# Designing a minibinder against a fungal peptidase A1 domain

A strand at the edge of a protein poses a twofold chemical problem: its backbone polar groups need hydrogen-bond partners, while its nonpolar side chains need cover from water. The site considered here, on a peptidase A1 domain-containing protein from Dikarya, combines strands rich in aromatic residues with neighbouring loops. The binder is a 70-residue miniprotein. Nothing described here has been made or tested; all structures and binding effects are computed predictions.

Target sequence: MINKKLINPPVFTVKLGRGEEAGFYSFGFIDTSVTPNPITYTPVDNSQGFWQVQSTSWTLNGETKERSGNTTILDTGTTLLLVADDVVDAIYGAIEGATYDDEQGGYKFPSNATIPEVSFAVGDTLYKVNPQDIAFGDAGDGYTFGGIQSRGDLDFDIFGDVFLKSVYVVFNQSEKTVGLAQRDD

Starting binder: MSRLERLVLEIVKEAAEHYGEIERILIRFKGNKADMEIEVINDDGSKDYYYFRINENSDAEEIIAFIKSQ

Backbone model:
């Protein structure tokens, strides 16, 4: 009875757009035409009220790095990809000319710099972050502000829009799972 | 979360509270606008389709009032 009086679709799905690219939210169905890549599901720990998942590895230019016990939340309400300081330092350390901007509170890098290949695990699957989104915005004086920054004192990551733009996400509240498919666009 | 996204999700919440059975919702974002499609299953098994075009200046109370009048 209660379910018939409330919309409670089993899934909420998100495709974030970039610039003029159209994005969408859907409820009650999954759009399999978004990407040819498979949707892989992982369990969610919602005990803190978040879509919290394991994220225990990441890659930098193909080299896998382990983060035993690390978790993240998937959060469409956060703009950036927020991770631990050692991850941030490793990524920008691989970008020639990257420097920390004390006034803006984050790393910036020369706009003509080569951006390394970066991926993060959600569950047991690595997802590539589109370098277009790592180059977040103009920081002035020939610099670009980075889309991946420090999570500060948090003991979990926040995978915000910079990450979510690289995937199609399926939030399933009834099963307490989240599905991700790598986007190629 | 942008103002447009908050507005859209507020409308989804009100639709879910008002309509007895919703089969699907699709919201497509194009620039500063969103096109929302809601497919409702009526008590007699027939389907109704609702379409809203929403922008940052849209009056959520007006759209919600329309939904509540159905």
């Amino acid at each position: 009875m209660i379910n018939k009086k409330l919309i409670n679709p089993p899934v909420f799905t998100v495709k974030l757009g970039r610039g003029e690219e159209a994005g969408f939210y859907s409820f009650g169905f999954i759009d399999t035409s978004v990407t040819p890549n498979p949707i892989t599901y992982t369990p969610v720990d919602n005990s803190q009220g978040f879509w919290q998942v394991q994220s225990t590895s990441w890659t930098l230019n193909g080299e896998t790095k382990e983060r035993s016990g690390n978790t993240t939340i998937l959060d469409t309400g956060t703009t950036l990809l927020l991770v631990a300081d050692d991850v941030v330092d490793a990524i920008y350390g691989a970008i020639e000319g990257a420097t920390y901007d004390d006034e803006q509170g984050g790393y910036k890098f020369p706009s003509n710099a080569t951006i390394p290949e970066v991926s993060f695990a959600v569950g047991d699957t690595l997802y590539k972050v589109n370098p277009q989104d790592i180059a977040f915005g103009d920081a002035g004086d020939g610099y670009t502000f980075g889309g991946i920054q420090s999570r500060g004192d948090l003991d979990f990551d926040i995978f915000g829009d910079v990450f979510l733009k690289s995937v199609y996400v399926v939030f399933n509240q009834s099963e307490k799972t989240v599905g991700l498919a790598q986007r190629d666009d | 979360m942008s103002r447009l996204e908050r507005l859209v999700l507020e409308i989804v919440k009100e639709a879910a509270e008002h309509y007895g059975e919703i089969e699907r919702i699709l919201i497509r974002f194009k620039g500063n606008k969103a096109d929302m499609e809601i497919e409702v299953i009526n008590d007699d098994g027939s389907k109704d389709y609702y379409y809203f075009r929403i922008n940052e200046n849209s009056d959520a109370e007006e759209i919600i009032a329309f939904i509540k009048s159905q």

In the starting model, binder residues Ile25, Ile27 and Phe29 pair through their backbones with target Phe27, Tyr25 and Gly23, respectively. The binder's first helix lies alongside, contributing Glu5, Leu9 and Val12. This design is the first lead, and each variant is built on and compared with the current lead.

## 1. Y19F + G20P

Binder loop residues Tyr19 and Gly20 make no steady target contact. The variant is predicted to leave the stability of the complex about unchanged, and is not retained. Neither new residue engages the target, though binder Glu5 stops packing against target Tyr25. The loop apparently tolerates losing a hydroxyl and gaining a rigid proline.

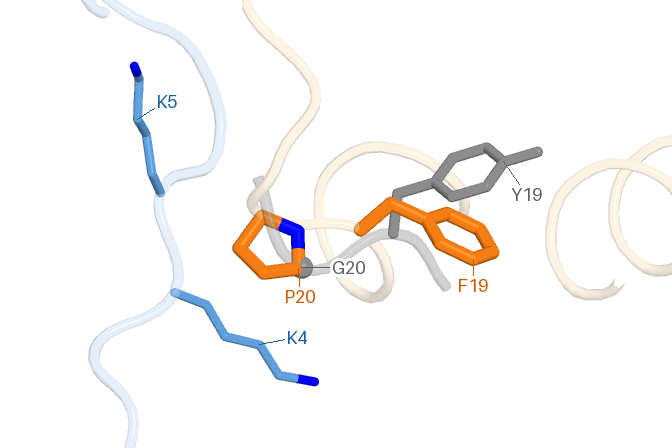
Y19F + G20P near target Lys4 and Lys5, with old side chains in gray, new ones in orange and target residues in blue. Here and below, any dashes link polar atoms that lie close in one sampled model; some don't hold up in repeat predictions, and the text doesn't count them.

## 2. G20K + I27T

Binder Gly20 has no lasting partner, whereas Ile27, on the first strand, packs against target Tyr25 and Phe27. Together the substitutions are predicted to destabilize the complex severely and are discarded. Thr27 keeps the backbone hydrogen bond to Tyr25 but loses the packing, and Lys20 adds no contact. Reduced nonpolar cover may contribute, but the lysine's effect cannot be separated out.

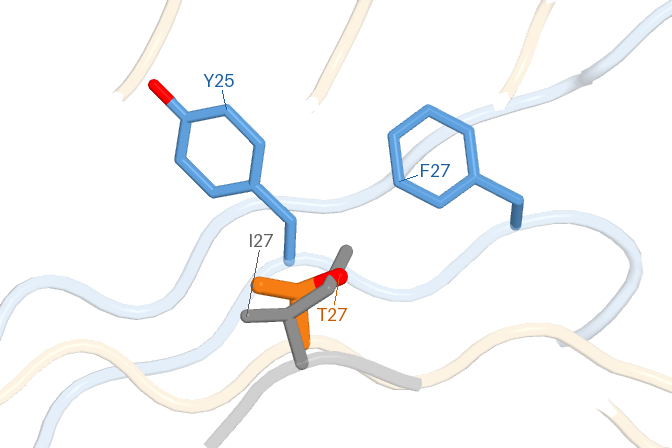
I27T beside target Tyr25 and Phe27.

## 3. M1V + F29L

The binder's terminal Met1 grazes target Thr76 and Gly77, and its strand residue Phe29 rests on Gly23, Phe24 and Tyr25. This variant is predicted to destabilize the complex, so the lead stands. Leu29 retains the backbone bond but packs only on Tyr25, and binder Ile27 loses target Phe27. New contacts from binder Val1 to Thr76 and Lys30 to Ala22 do not compensate. Leucine probably covers less of this patch than a flat ring does.

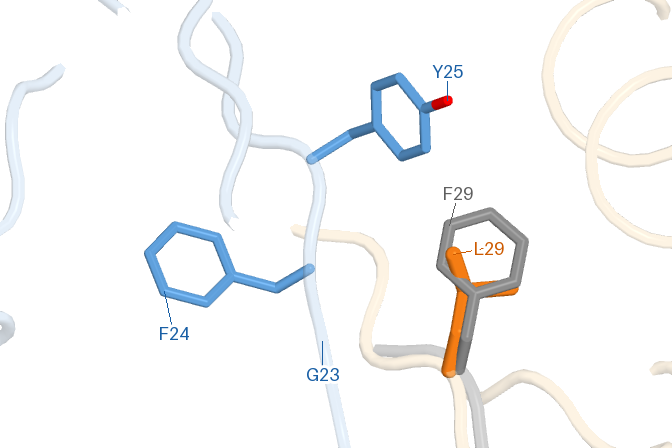
F29L against target Gly23, Phe24 and Tyr25.

## 4. M1S + L26F

Alongside the lightly engaged Met1, this variant alters binder strand residue Leu26, which packs between target Phe24 and Phe29. No appreciable change in stability is predicted, and the lead is kept. Phe26 has the same partners as leucine, suggesting that either hydrophobe serves, while Ser1 makes no steady contact. Binder Arg28 gains packing on target Ala22, and Glu5 loses its hydrogen bond to target Tyr25.

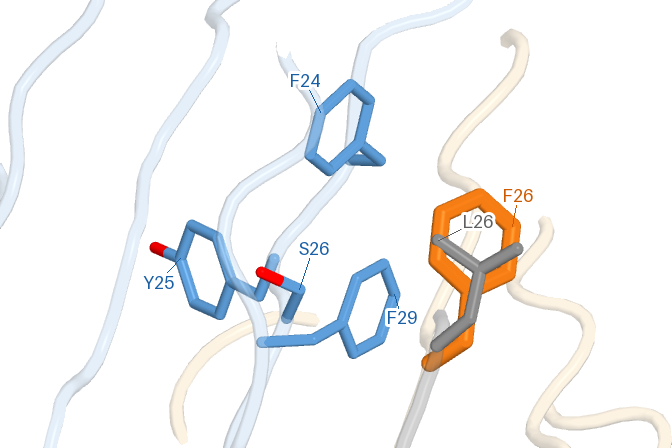
L26F with target Phe24, Tyr25, Ser26 and Phe29.

## 5. K13E + A16Y

Both positions lie in the binder's first helix, where Lys13 has no steady partner and Ala16 only brushes target Leu6. The pair is predicted to stabilize the complex and becomes the current lead. Tyr16 packs on target Ile7 and Phe27, although binder Glu5 no longer packs on Tyr25. The large ring plausibly buries surface beyond alanine's reach. Glu13 makes no steady contact, but an indirect contribution remains possible.

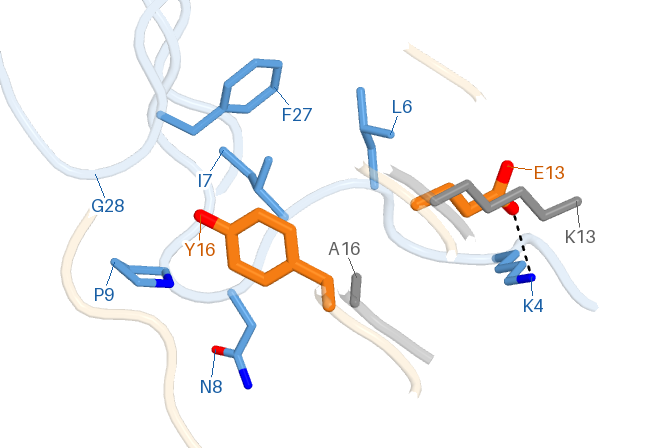
K13E + A16Y near target Leu6, Ile7, Pro9 and Phe27.

## 6. E5K + I27T

Binder Glu5 hydrogen-bonds to target Tyr25 from the helix, while Ile27 packs on Tyr25 and Phe27 from the strand. The combination is predicted to stabilize the complex, and both substitutions are carried forward. Lys5 lies against Tyr25, presumably through its methylene chain, and Thr27 keeps only the backbone bond. The pose shifts: binder Leu9 gains packing on target Phe12 and Phe27, and Tyr16 trades Ile7 for Pro10. The smaller threonine may let the helix settle differently. Since I27T also appears in variant 2, its effect seems either to depend on context or to be outweighed by accompanying changes.

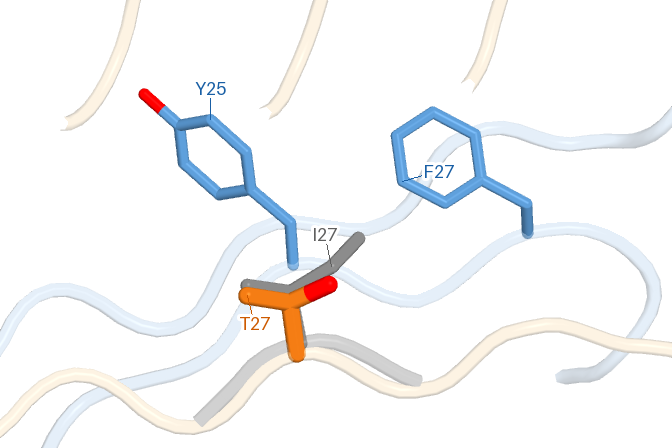
I27T in relation to target Tyr25 and Phe27.

## 7. T27I + F29I

Binder Thr27 contributes a backbone bond, and Phe29 covers target Gly23, Phe24 and Tyr25. Placing isoleucine at both positions is predicted to destabilize the complex, and the lead is unchanged. Ile27 regains Tyr25 and Phe27, but binder Leu9 loses target Phe12 and Phe27, hinting that the two side chains compete. Ile29, like leucine earlier, packs only on Tyr25. Peripheral gains, including a hydrogen bond from binder Lys5 to the target Thr76 backbone, appear insufficient.

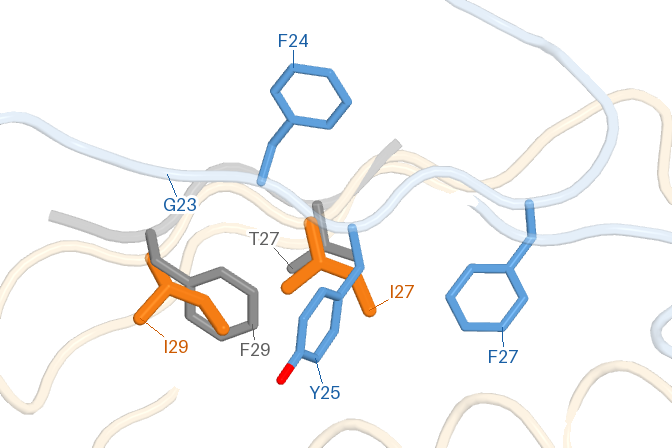
T27I + F29I along target Gly23, Phe24, Tyr25 and Phe27.

## 8. H18W + R24F

Binder helix residue His18 makes glancing contact with target Lys4, and strand residue Arg24 packs on target Phe29. The variant is predicted to destabilize the complex greatly and is set aside. Phe24 of the binder keeps the arginine's partner, Trp18 finds none, and binder Leu9 loses target Phe12. These modest changes do not explain so large an effect.

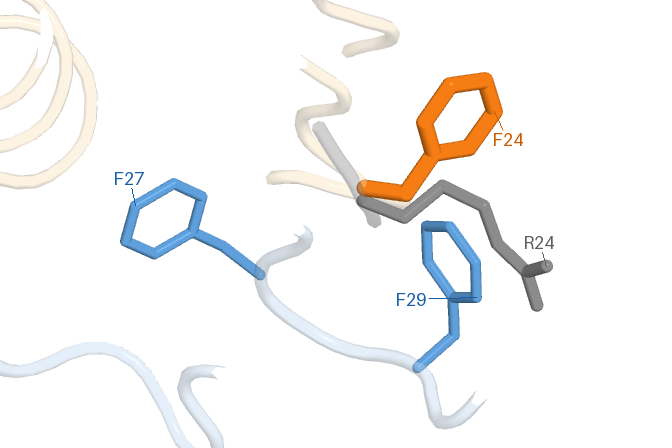
R24F near target Phe27 and Phe29.

## 9. L26N + F29A

On the binder strand, Leu26 meets target Phe24 and Phe29, while the binder's own Phe29 covers Gly23 through Tyr25. Replacing both is predicted to destabilize the complex sharply, and the lead remains. No reliable binding arrangement emerges. A polar amide and a methyl group would probably leave these aromatic surfaces poorly covered.

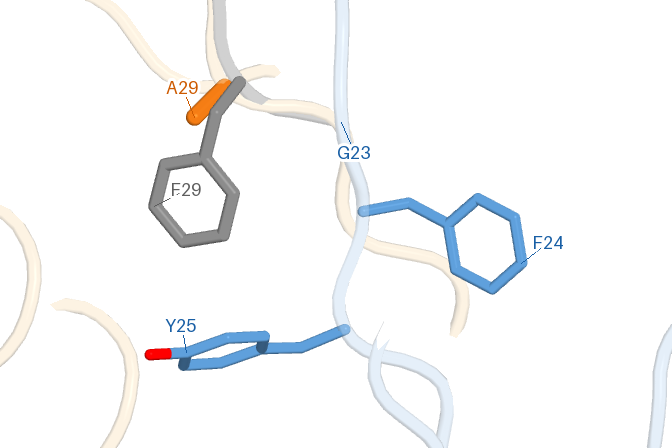
F29A laid onto the lead's pose, with target Gly23, Phe24 and Tyr25.

## 10. M1I + E17G

In the current lead, binder Met1 packs on target Gly77, and helix residue Glu17 just reaches target Lys4. These substitutions are predicted to destabilize the complex markedly and are dropped. Neither new residue holds a contact. The pose moves, giving binder Lys5 a salt bridge to target Asp161 but separating Tyr16 from target Pro10. Because variant 4 tolerates a disengaged first residue, the likelier cause is glycine loosening the helix beside Tyr16.

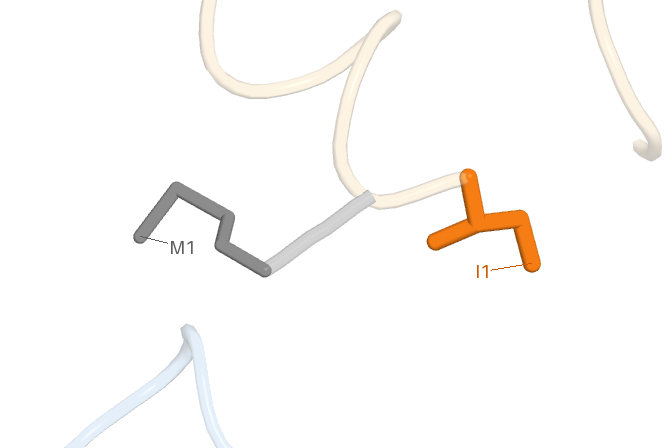
M1I with the old binder laid onto the new pose, where no target residue is close enough to be drawn.

## 11. L9K + I25R

Binder helix residue Leu9 sits among target Phe12, Tyr25 and Phe27, and strand residue Ile25 also packs on Phe27. The variant is predicted to destabilize the complex profoundly and is not adopted. Its placement is too uncertain for contacts to be assigned. Burying positive charges in this aromatic cluster would likely carry a heavy desolvation cost.

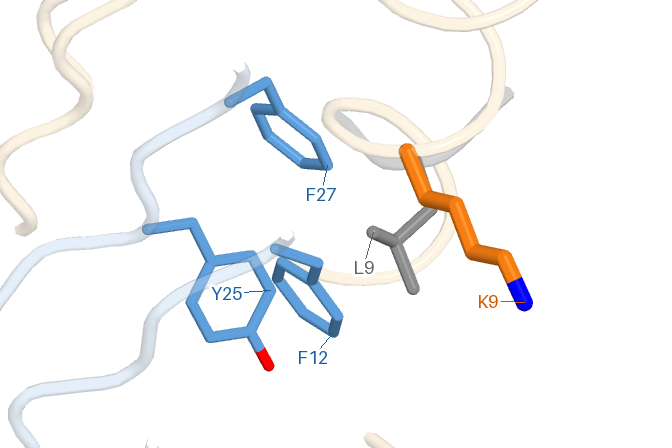
L9K laid onto the lead's pose, among target Phe12, Tyr25 and Phe27.

## 12. Y19M + F29Y

Binder Tyr19 skims target Lys4 from its loop, and Phe29 lies over target Gly23, Phe24 and Tyr25. This pair is predicted to destabilize the complex strongly, leaving the lead in place. Tyr29 preserves the phenylalanine's contacts, while Met19 has no steady partner. Binder Leu9 loses target Phe12, whereas Tyr16 gains Pro9 and Leu26 gains Ser26. The contacts offer little explanation; the added hydroxyl or the altered loop could be responsible.

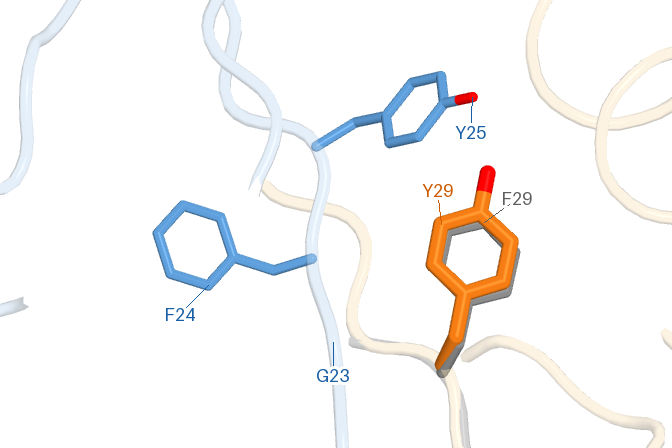
F29Y over target Gly23, Phe24 and Tyr25.

## 13. V12N + F29Y

Here the same change at binder Phe29 accompanies replacement of Val12, which packs from the helix onto target Phe27. Again the variant is predicted to destabilize the complex severely, and it is rejected. The model cannot place the binder with confidence. Asparagine is a poor helix former and a polar neighbour for Phe27, though the recurrence of Tyr29 casts suspicion on that residue too.

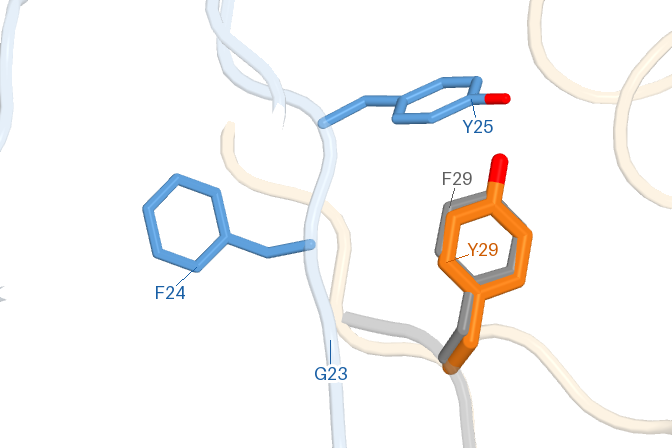
F29Y laid onto the lead's pose, beside target Gly23, Phe24 and Tyr25.

## 14. I25D + R28Y

Binder Ile25 both packs on target Phe27 and pairs with its backbone, while Arg28, farther along the strand, lightly touches target Gly23 and Phe24. The substitutions are predicted to destabilize the complex drastically and go no further. No dependable pose is found. Aspartate would press a charge against an aromatic ring and favors strands poorly, making it the more plausible cause.

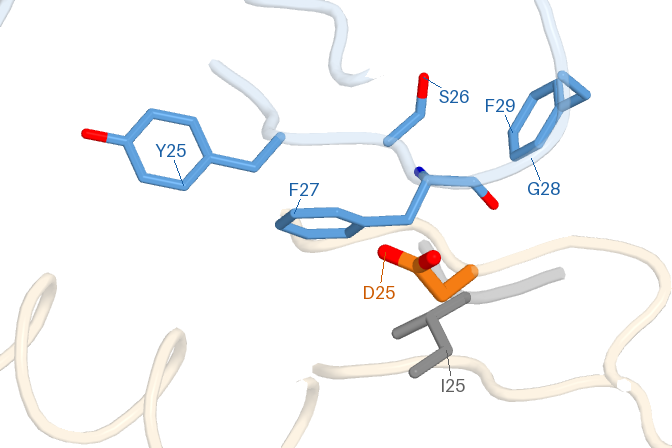
I25D laid onto the lead's pose, alongside the target segment from Tyr25 to Phe29.

## 15. Y16H + R28H

Binder Tyr16 rests on target Leu6, Pro10 and Phe27, whereas Arg28 is marginal to the interface. Histidine at both positions is predicted to destabilize the complex heavily, and the lead is retained. The binder has no well-defined placement. A smaller, more polar ring may suit the patch beneath Tyr16 poorly, although the change at position 28 could also matter.

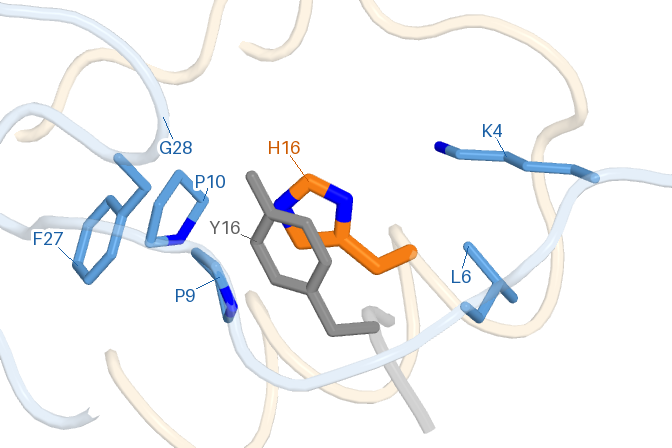
Y16H near target Leu6, Pro9, Pro10 and Phe27.

## What the predictions favor

The best design is variant 6, carrying E5K + K13E + A16Y + I27T. It is predicted to form a far more stable complex than the starting binder, with a confidently modelled interface.

Final binder: MSRLKRLVLEIVEEAYEHYGEIERILTRFKGNKADMEIEVINDDGSKDYYYFRINENSDAEEIIAFIKSQ

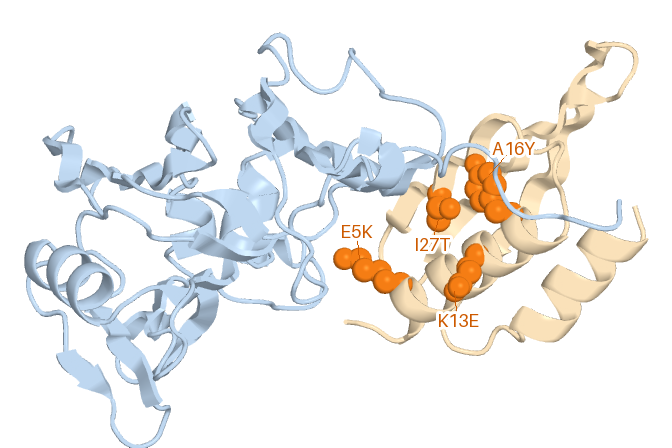
The final complex, with the target in pale blue, the binder in pale orange and side chains that differ from the start as orange spheres.

The predictions favor backbone pairing from binder positions 25, 27 and 29, surrounded by nonpolar cover. On the strand, they favor isoleucine at 25 against target Phe27, leucine or phenylalanine at 26 against target Phe24 and Phe29, and phenylalanine at 29 over Gly23 through Tyr25. Binder Arg24 is best retained beside target Phe29. Threonine suits position 27 in the company of Lys5, which lies on target Tyr25.

On the helix, the preferred side chains are leucine at 9 within the target's aromatic cluster, valine at 12 against Phe27, and tyrosine at 16 reaching Leu6, Pro10 and Phe27. Because substitutions come in pairs, these individual preferences remain inferences. The predictions argue against charged or small polar residues at binder positions 9, 12, 25 and 26, histidine at 16, glycine within the helix, and either smaller side chains or tyrosine in place of binder Phe29.